Substitutions in an antibody Fv against a Spo0A domain protein

Target, the sporulation initiation factor Spo0A domain protein from Thomasclavelia: MNREFSIVILPKDQMIEKNSRDKNIFIMKRLYEIFLSIGAPNHLNGFGYLVSAIKRSCSDIEILTEITKELYPSVAREYSTTSSRVEQSIRHIIKVIWSNGNLVELEKMFGYRAKHRPCNSEFISMVTDRLLSEYKIYNE

Starting Fv, with VH and VL each numbered sequentially: VH: EVQLVESGGGLVQPGGSLRLSCAASGFTFSDYGMNWVRQAPGKGLEWVSWIDPSGSETYYADSVKGRFTISRDNAKNSLSLQMNSLRDEDTAVYYCARELFVPLSGDSNVWGQGTTVTVSS VL: DIQMTQSPSSVSASVGDRVTITCRASQGIGFMLAWYQQKPGKAPKFLIYAAEVLASGVPSRFSGSGSGTDFTLTISSLQPEDFATYYCLQASQPPLTFGGGTKVEIK

Predicted starting complex, target first:
Amino acid sequence: MNREFSIVILPKDQMIEKNSRDKNIFIMKRLYEIFLSIGAPNHLNGFGYLVSAIKRSCSDIEILTEITKELYPSVAREYSTTSSRVEQSIRHIIKVIWSNGNLVELEKMFGYRAKHRPCNSEFISMVTDRLLSEYKIYNE
Amino acid sequence: EVQLVESGGGLVQPGGSLRLSCAASGFTFSDYGMNWVRQAPGKGLEWVSWIDPSGSETYYADSVKGRFTISRDNAKNSLSLQMNSLRDEDTAVYYCARELFVPLSGDSNVWGQGTTVTVSS
Amino acid sequence: DIQMTQSPSSVSASVGDRVTITCRASQGIGFMLAWYQQKPGKAPKFLIYAAEVLASGVPSRFSGSGSGTDFTLTISSLQPEDFATYYCLQASQPPLTFGGGTKVEIK
């Protein structure tokens, strides 16, 4: 068994930028894969809102304690809409996922928490926790 | 292997009708929304229509609303576009496509090769 | 409807040049933007999704950036196979809309 290993030494600034960019790309790619596997409909406005909300939560988990005051307004600015519209659209796509989505994949991924439709914050937290856990393993 | 094959294009007079078909294979057709996209000669891409996996929800570009009808038959793995009241500006190559912005299986979207519709007097 | 304004409409470049293409959305679309490459007589090919994630098999000389309304596709060192027309697509909400395209030509 022969393996070639190489060590790449990057300047400090490039290493910091590369690590942050690598995390963002991993998170976004896995998030889209998860949404595809559970049957999240990508034509609904809530799809994009969820993507942005979960990306922000992965960058700053504490934002989930300020969902109405910080998370929804931040997403609303990205999409030129209102916090109320963001909240309603996220609630709607979660309802569609539990009604028409892949319940086998939901249960496989989230276990007993998938037995009932979660509220917005529970869903965002469940997916964020999953992504951060997967990234930790990937980065090891 | 995922394949999409369009058919039904041809020459038609203004005001006429034409029905396009798209045969899908290599994936579970009923799991995915489907799109029609067109491209006029020497011009850019224009999204035409979308239909959800069950066939219950549809969207249309403003330029074709009321004239075109997207439909699907999940038992036959078939997507259709009924085009009525055709105009010169509907002349284009018509593509069917699965998922336009999220890559599937191997990170590549699959488009058909297109079928040509020519509307001329 | 969301309008996508793509610029420039064409660019003449040499192999090895850095090429930058921009798209602007008429309203915020978050990260719901894709980039496509199309060669004459061919169906479009998926290049980038979620504004910045390369599709599988896409060379690392391609990169995307932006969020909200302003987006950029960059080819860091143009190769002969990159001479094509490039389109952005917003998928934040129906109707889905493409930019007008940018033709990258040999200088």
């Amino acid at each position: 068994m022969n393996r070639e290993f190489s060590i790449v030494i990057l300047p400090k600034d490039q290493m910091i930028e590369k690590n942050s960019r690598d995390k963002n790309i991993f998170i976004m790619k896995r998030l889209y894969e998860i949404f595809l596997s559970i049957g999240a409909p990508n034509h609904l406005n809530g799809f994009g809102y969820l993507v942005s909300a979960i990306k922000r939560s992965c960058s700053d988990i504490e934002i989930l304690t300020e969902i109405t005051k910080e998370l929804y307004p931040s997403v609303a600015r990205e999409y030129s809409t209102t916090s109320s519209r963001v909240e309603q659209s996220i609630r709607h796509i979660i309802k569609v996922i539990w009604s028409n989505g892949n319940l086998v994949e939901l249960e496989k991924m989230f276990g007993y928490r998938a037995k009932h439709r979660p509220c917005n914050s529970e869903f965002i937290s469940m997916v964020t926790d999953r992504l951060l856990s997967e990234y930790k393993i990937y980065n090891e | 292997e995922v394949q999409l094959v369009e058919s039904g294009g041809g020459l038609v007079q203004p005001g006429g009708s034409l029905r396009l078909s798209c045969a899908a294979s290599g994936f579970t057709f009923s799991d995915y929304g489907m799109n029609w996209v067109r491209q006029a000669p020497g011009k850019g891409l224009e999204w035409v229509s979308w239909i959800d996996p069950s066939g219950s929800e549809t969207y249309y570009a403003d330029s074709v609303k009321g004239r075109f009808t997207i439909s699907r038959d999940n038992a036959k793995n078939s997507l259709s576009l009924q085009m009525n009241s055709l105009r010169d500006e509907d002349t284009a190559v018509y593509y069917c496509a699965r998922e336009l912005f999220v890559p599937l299986s191997g990170d590549s979207n699959v488009w058909g090769q297109g079928t040509t519709v020519t509307v001329s007097s | 409807d969301i309008q996508m304004t793509q610029s420039p409409s064409s660019v003449s470049a040499s192999v090895g040049d850095r090429v930058t293409i921009t798209c602007r959305a008429s309203q915020g679309i978050g990260f719901m933007l894709a980039w496509y490459q199309q060669k004459p007589g061919k169906a479009p090919k998926f290049l980038i999704y979620a504004a910045e994630v390369l599709a599988s098999g896409v060379p690392s000389r391609f990169s995307g950036s932006g969020s909200g309304t302003d987006f950029t596709l960059t080819i860091s060192s143009l190769q002969p196979e990159d001479f094509a027309t490039y389109y952005c697509l917003q998928a934040s909400q129906p109707p889905l809309t493409f930019g007008g395209g940018t033709k990258v030509e040999i200088k």

All structures and binding outcomes here were predicted by a model, and none was measured in an assay.

The first mutant combined VH P103A+L104A with VL M32Q+E52M. VH Pro103 had no stable contact, and VH Leu104 lay against target Leu36. VL Met32 rested on target Phe47, Gly48 and Tyr79, while VL Glu52 formed a salt bridge with target Lys55. The mutant was predicted to engage the target more tightly than the starting Fv and became the working design. Both alanines only grazed target Leu36, and VL Gln32 hydrogen-bonded to target Tyr32 while still touching Gly48. VL Met52 settled against target Asn24, Ile25 and Met28, and VL Val53 gained target Met28 and Lys29. Nonpolar coverage of this helix may have outweighed the salt bridge, though no substitution was isolated.

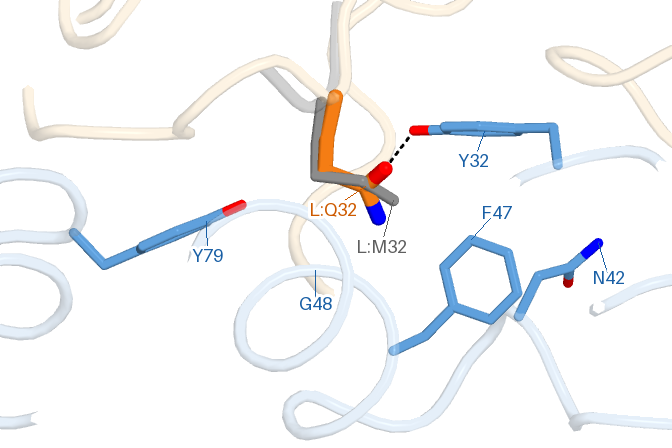
VL M32Q near target Tyr32, Phe47, Gly48 and Tyr79, with the old side chain gray, the new one orange and target residues blue. Dashes in these pictures mark polar contacts in a single prediction; the text counts only contacts that most of the models share.

Next came VH E99G + VL V53I. VH Glu99 had hydrogen-bonded to target Asn42, and VL Val53 had touched target Met28 and Lys29. Together they left predicted affinity about the same, and the working design was kept. The glycine lost the hydrogen bond, while the isoleucine kept valine's partners. VH Phe101 gained target His43 and VH Val102 lost target Leu36, so gains and losses may have balanced.

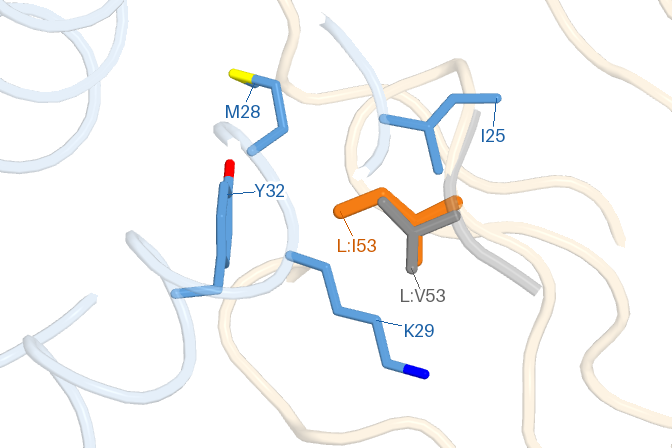
VL V53I beside target Ile25, Met28, Lys29 and Tyr32.

VL V53I was then made alone, at the same contact with target Met28 and Lys29. Following this substitution, the binder was expected to bind less tightly than the working design, and valine stayed. The contacts were unchanged and did not explain the drop. The comparison suggested that VH E99G had offset a cost of the isoleucine.

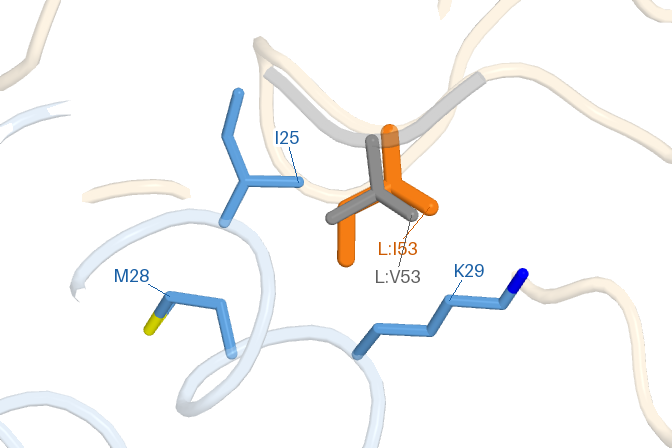
VL V53I beside target Ile25, Met28 and Lys29.

VL G28L replaced a CDR-L1 glycine whose backbone hydrogen-bonded to target Ser80. With leucine in place, the binder fell far below the working design in predicted binding and was dropped. No reliable bound arrangement emerged. The loop may need glycine's small size or backbone freedom here.

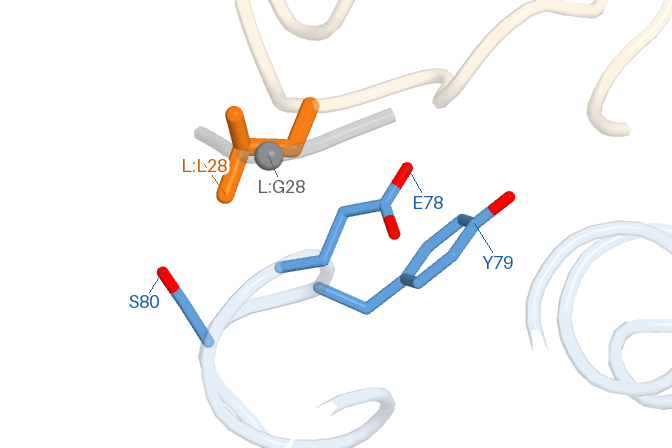
VL G28L near target Glu78, Tyr79 and Ser80.

VH A104L+N109D with VL Q32M+M52E restored three starting residues and changed VH Asn109, which had no lasting contact. VH Ala104 had grazed target Leu36, VL Gln32 had met target Tyr32 and Gly48, and VL Met52 had covered target Asn24, Ile25 and Met28. This mutant was modelled as engaging less tightly than the working design and was set aside. The restored residues regained their original partners, VH Leu104 also reached target Glu33, and VH Asp109 made no stable contact. VL Val53 lost target Met28, which again pointed to helix coverage without proving it.

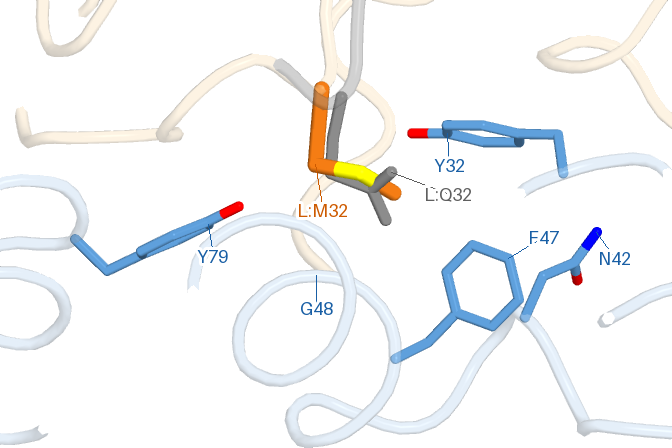
VL Q32M among target Tyr32, Phe47, Gly48 and Tyr79.

VL G30K+Y49N altered Gly30, which brushed target Ser52, Glu78 and Tyr79, and framework Tyr49, which leaned on target Tyr32. The pair severely compromised predicted affinity and was discarded. The binder could not be placed with confidence. Crowding by lysine or loss of the aromatic contact could have been responsible.

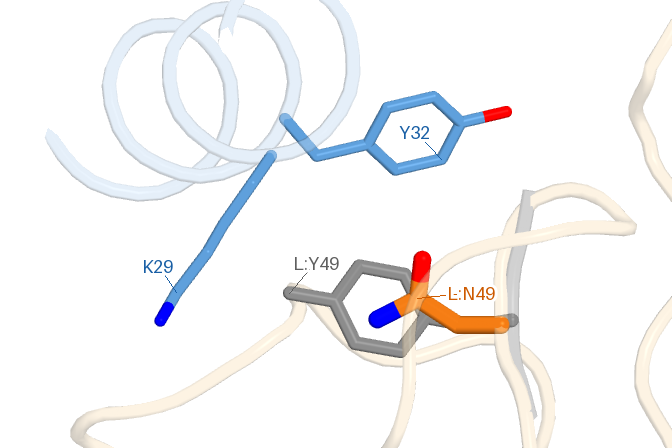
VL Y49N, overlaid on the earlier design's pose, near target Lys29 and Tyr32.

VL G30F+F31Y changed the same glycine and its neighbour Phe31, which lay against target Met28 and Lys55. After these substitutions, binding was expected to be much weaker, and neither was kept. VL Phe30 reached target Gly48, Tyr49 and Tyr79, and VL Tyr31 kept the old ring's partners. VL Gln32 switched its hydrogen bond from target Tyr32 to the Asn42 backbone, VL Gly28 lost target Ser80, and VH Trp50 lost target His43. Added bulk may have shifted the whole binder.

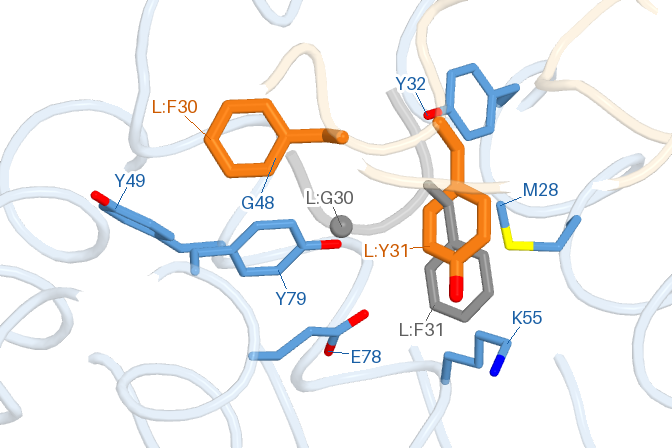
VL G30F+F31Y with target Met28, Gly48, Tyr49, Lys55 and Tyr79.

VL G28V+S92H replaced the glycine bonded to target Ser80 and a CDR-L3 serine that skimmed target Asn45 and Tyr79. With both in place, the binder greatly underperformed the working design in the predictions and was dropped. Both new side chains met target Tyr79, and VL Pro94 gained target His43. VL Gln32 moved from target Gly48 to Phe47, VL Met52 lost target Asn24, and the Ser80 bond disappeared. New packing apparently could not replace the original fit.

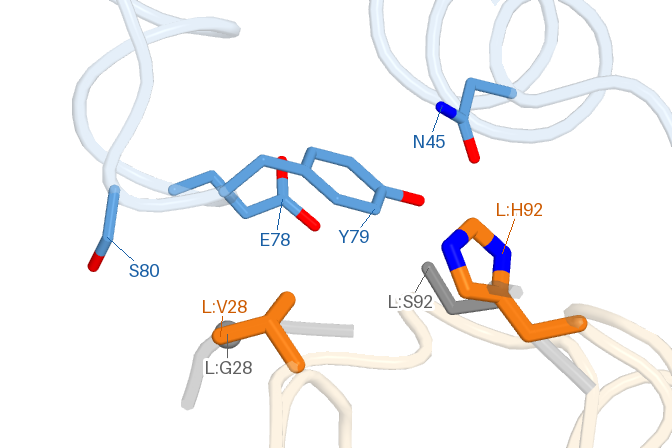
VL G28V+S92H near target Asn45, Glu78, Tyr79 and Ser80.

VH F101Y added a hydroxyl to a CDR-H3 ring resting on target Tyr32. The mutant was predicted to engage about as tightly as the working design, which was retained. The tyrosine kept the packing and added a hydrogen bond to target Tyr32, perhaps only repaying the cost of taking the hydroxyl out of water.

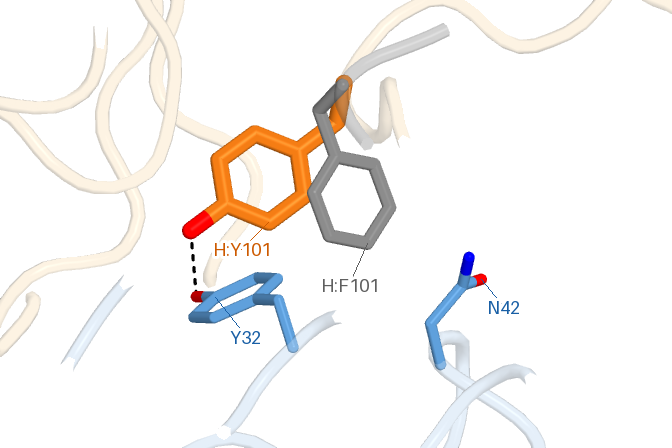
VH F101Y beside target Tyr32 and Asn42.

VH A103W + VL Y49I changed an alanine in slight contact with target Leu36 and the tyrosine against target Tyr32. Introduced together, they sharply reduced computed affinity and were rejected. No dependable complex was obtained. Tryptophan may have been too large, or isoleucine a poor replacement for the flat ring.

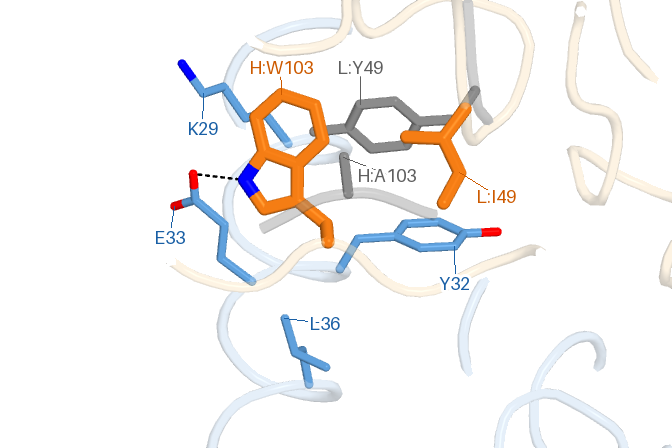
VH A103W + VL Y49I near target Lys29, Tyr32, Glu33 and Leu36.

VH E57T shortened a CDR-H2 glutamate that hydrogen-bonded to target His43. Following this substitution, the binder was expected to bind more tightly, and it became the working design. The threonine only brushed target His43, so contacts did not explain the gain. Holding a charge at the interface may have cost more than the bond returned.

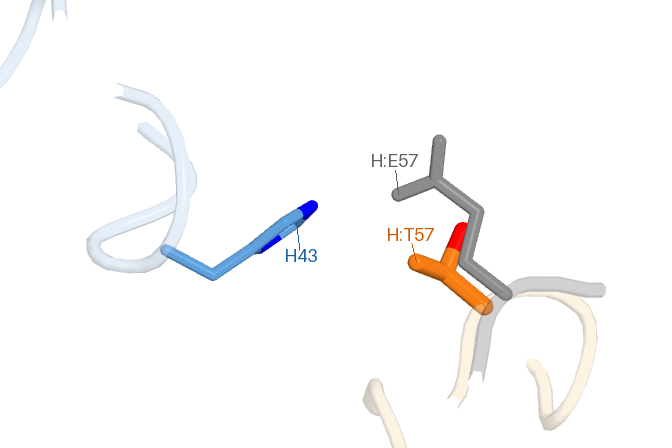
VH E57T beside target His43.

VH T57L+Y59L was combined with VL G28S+A50W. VH Thr57 had brushed target His43 and VH Tyr59 had pressed against it. VL Gly28 had bonded to target Ser80, and VL Ala50 had sat against target Met28 and Tyr32. With all four in place, predicted binding fell far short of the working design, and none was kept. The model found no convincing placement. Tryptophan in an alanine-sized space was one plausible cause among several.

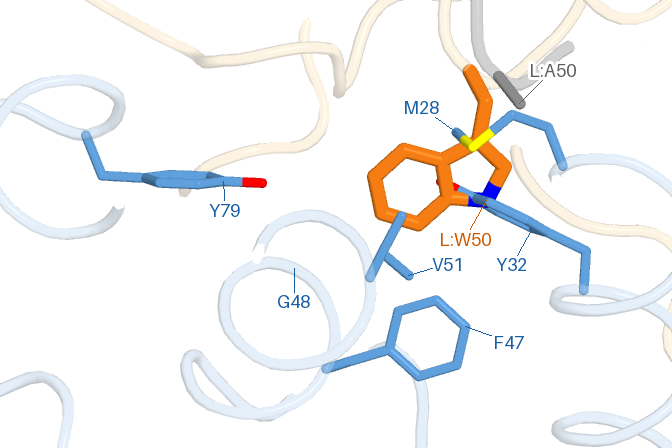
VL A50W, overlaid on the earlier design's pose, among target Met28, Tyr32, Phe47 and Val51.

VL F31N removed the ring lying on target Met28 and Lys55. The asparagine mutant was modelled as engaging about as tightly as the working design and was not adopted. VL Asn31 still touched target Met28, although VL Met52 no longer did. VL Ile29 gained a backbone hydrogen bond with target Glu78, and VL Gln32 reached target Tyr79, possibly compensating for the ring.

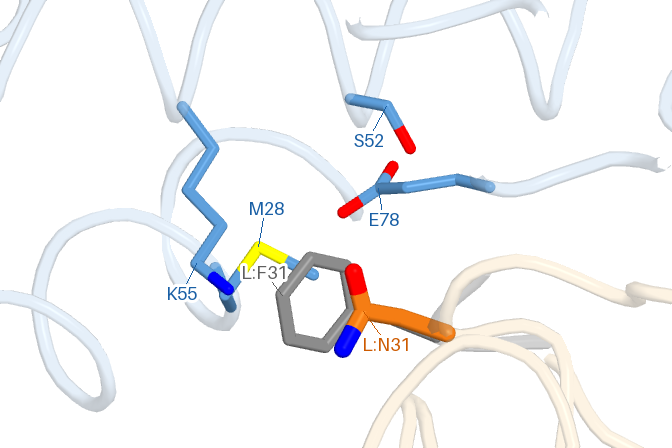
VL F31N near target Met28, Ser52, Lys55 and Glu78.

VL G30W+Q32L replaced the glycine close to target Ser52, Glu78 and Tyr79, and the glutamine contacting target Tyr32 and Gly48. The pair gave a far lower predicted affinity and was discarded. The bound position was uncertain. Tryptophan may have crowded the loop, and leucine could not supply glutamine's hydrogen bond.

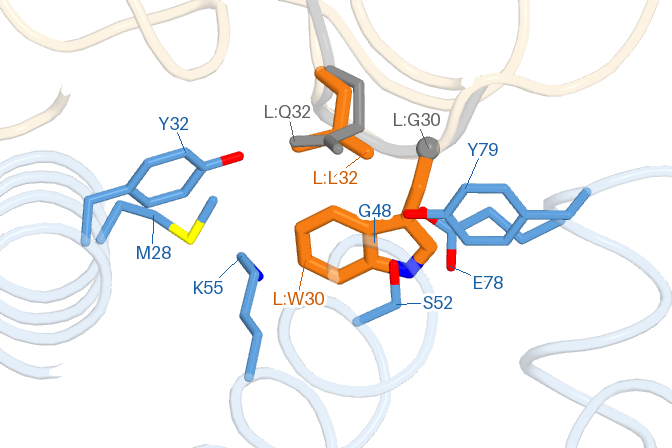
VL G30W+Q32L, overlaid on the earlier design's pose, near target Tyr32, Gly48, Ser52, Glu78 and Tyr79.

VH V102A + VL S92A trimmed a valine resting on target Tyr32 and the serine skimming target Asn45 and Tyr79. With both alanines in place, the binder was predicted to outperform the working design and replaced it. VH Ala102 now lay against target Phe47, and VL Ala92 only grazed target Asn45. Smaller side chains may have let the loops seat better, but their effects were not separated.

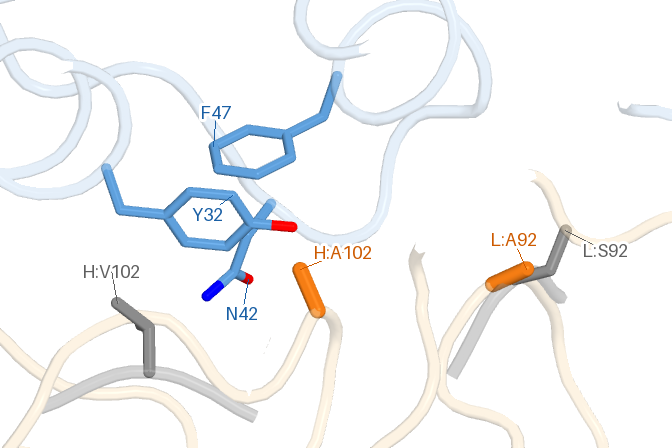
VH V102A + VL S92A, with the old binder overlaid on the new pose, near target Tyr32, Asn42 and Phe47.

VL A50V+M52L changed the alanine against target Met28 and Tyr32 and the methionine across target Asn24, Ile25 and Met28. After these substitutions, the binder was expected to bind much less tightly, and they were dropped. No trustworthy pose resulted. Both residues remained nonpolar, so branching or size was the likelier problem.

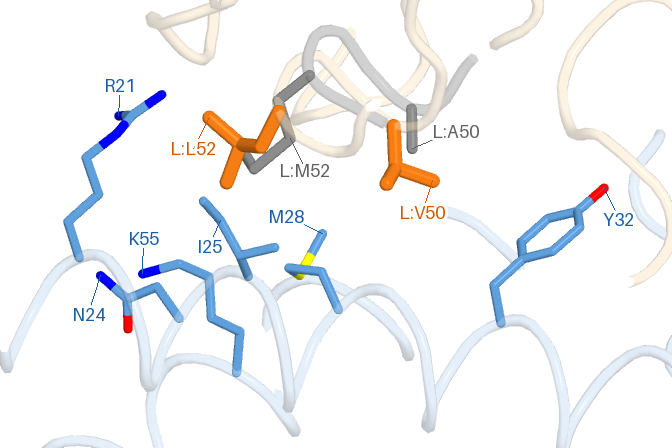
VL A50V+M52L near target Asn24, Ile25, Met28 and Tyr32.

The best design overall carried VH E57T+V102A+P103A+L104A and VL M32Q+E52M+S92A, and was predicted to bind far better than the starting Fv.

Final sequence: VH: EVQLVESGGGLVQPGGSLRLSCAASGFTFSDYGMNWVRQAPGKGLEWVSWIDPSGSTTYYADSVKGRFTISRDNAKNSLSLQMNSLRDEDTAVYYCARELFAAASGDSNVWGQGTTVTVSS VL: DIQMTQSPSSVSASVGDRVTITCRASQGIGFQLAWYQQKPGKAPKFLIYAAMVLASGVPSRFSGSGSGTDFTLTISSLQPEDFATYYCLQAAQPPLTFGGGTKVEIK

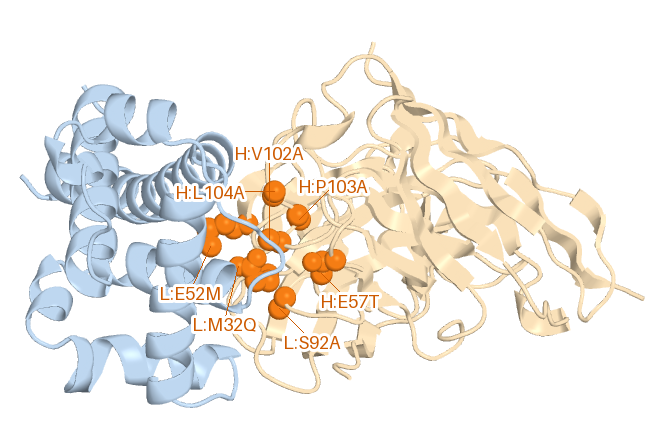
The whole final complex, with the target pale blue, the binder pale orange and side chains that differ from the start as orange spheres.

The predictions favored a close, largely nonpolar fit along the target helix from Asn24 to Tyr32, supplied by aromatic VL Tyr49, small Ala50, flexible Met52 and compact Val53. They favored glycine at VL 28 and 30, where the CDR-L1 backbone bonded to target Ser80 and Glu78. Glutamine at VL 32, against target Gly48, accompanied the better designs, while VL 31 accepted phenylalanine or asparagine. Around target Asn42 and His43, aromatic VH Trp50, Tyr59 and Phe101 carried the packing, while the hydrogen bond from VH Glu99 appeared dispensable. Neutral threonine was preferred to glutamate at VH 57, and alanines at VH 102 to 104 and VL 92 were favored in combinations. The predictions argued against leucine at VL 28 and isoleucine at VL 53 and, from combined mutants only, against enlarging VL 30 or 50 or removing the ring at VL 49.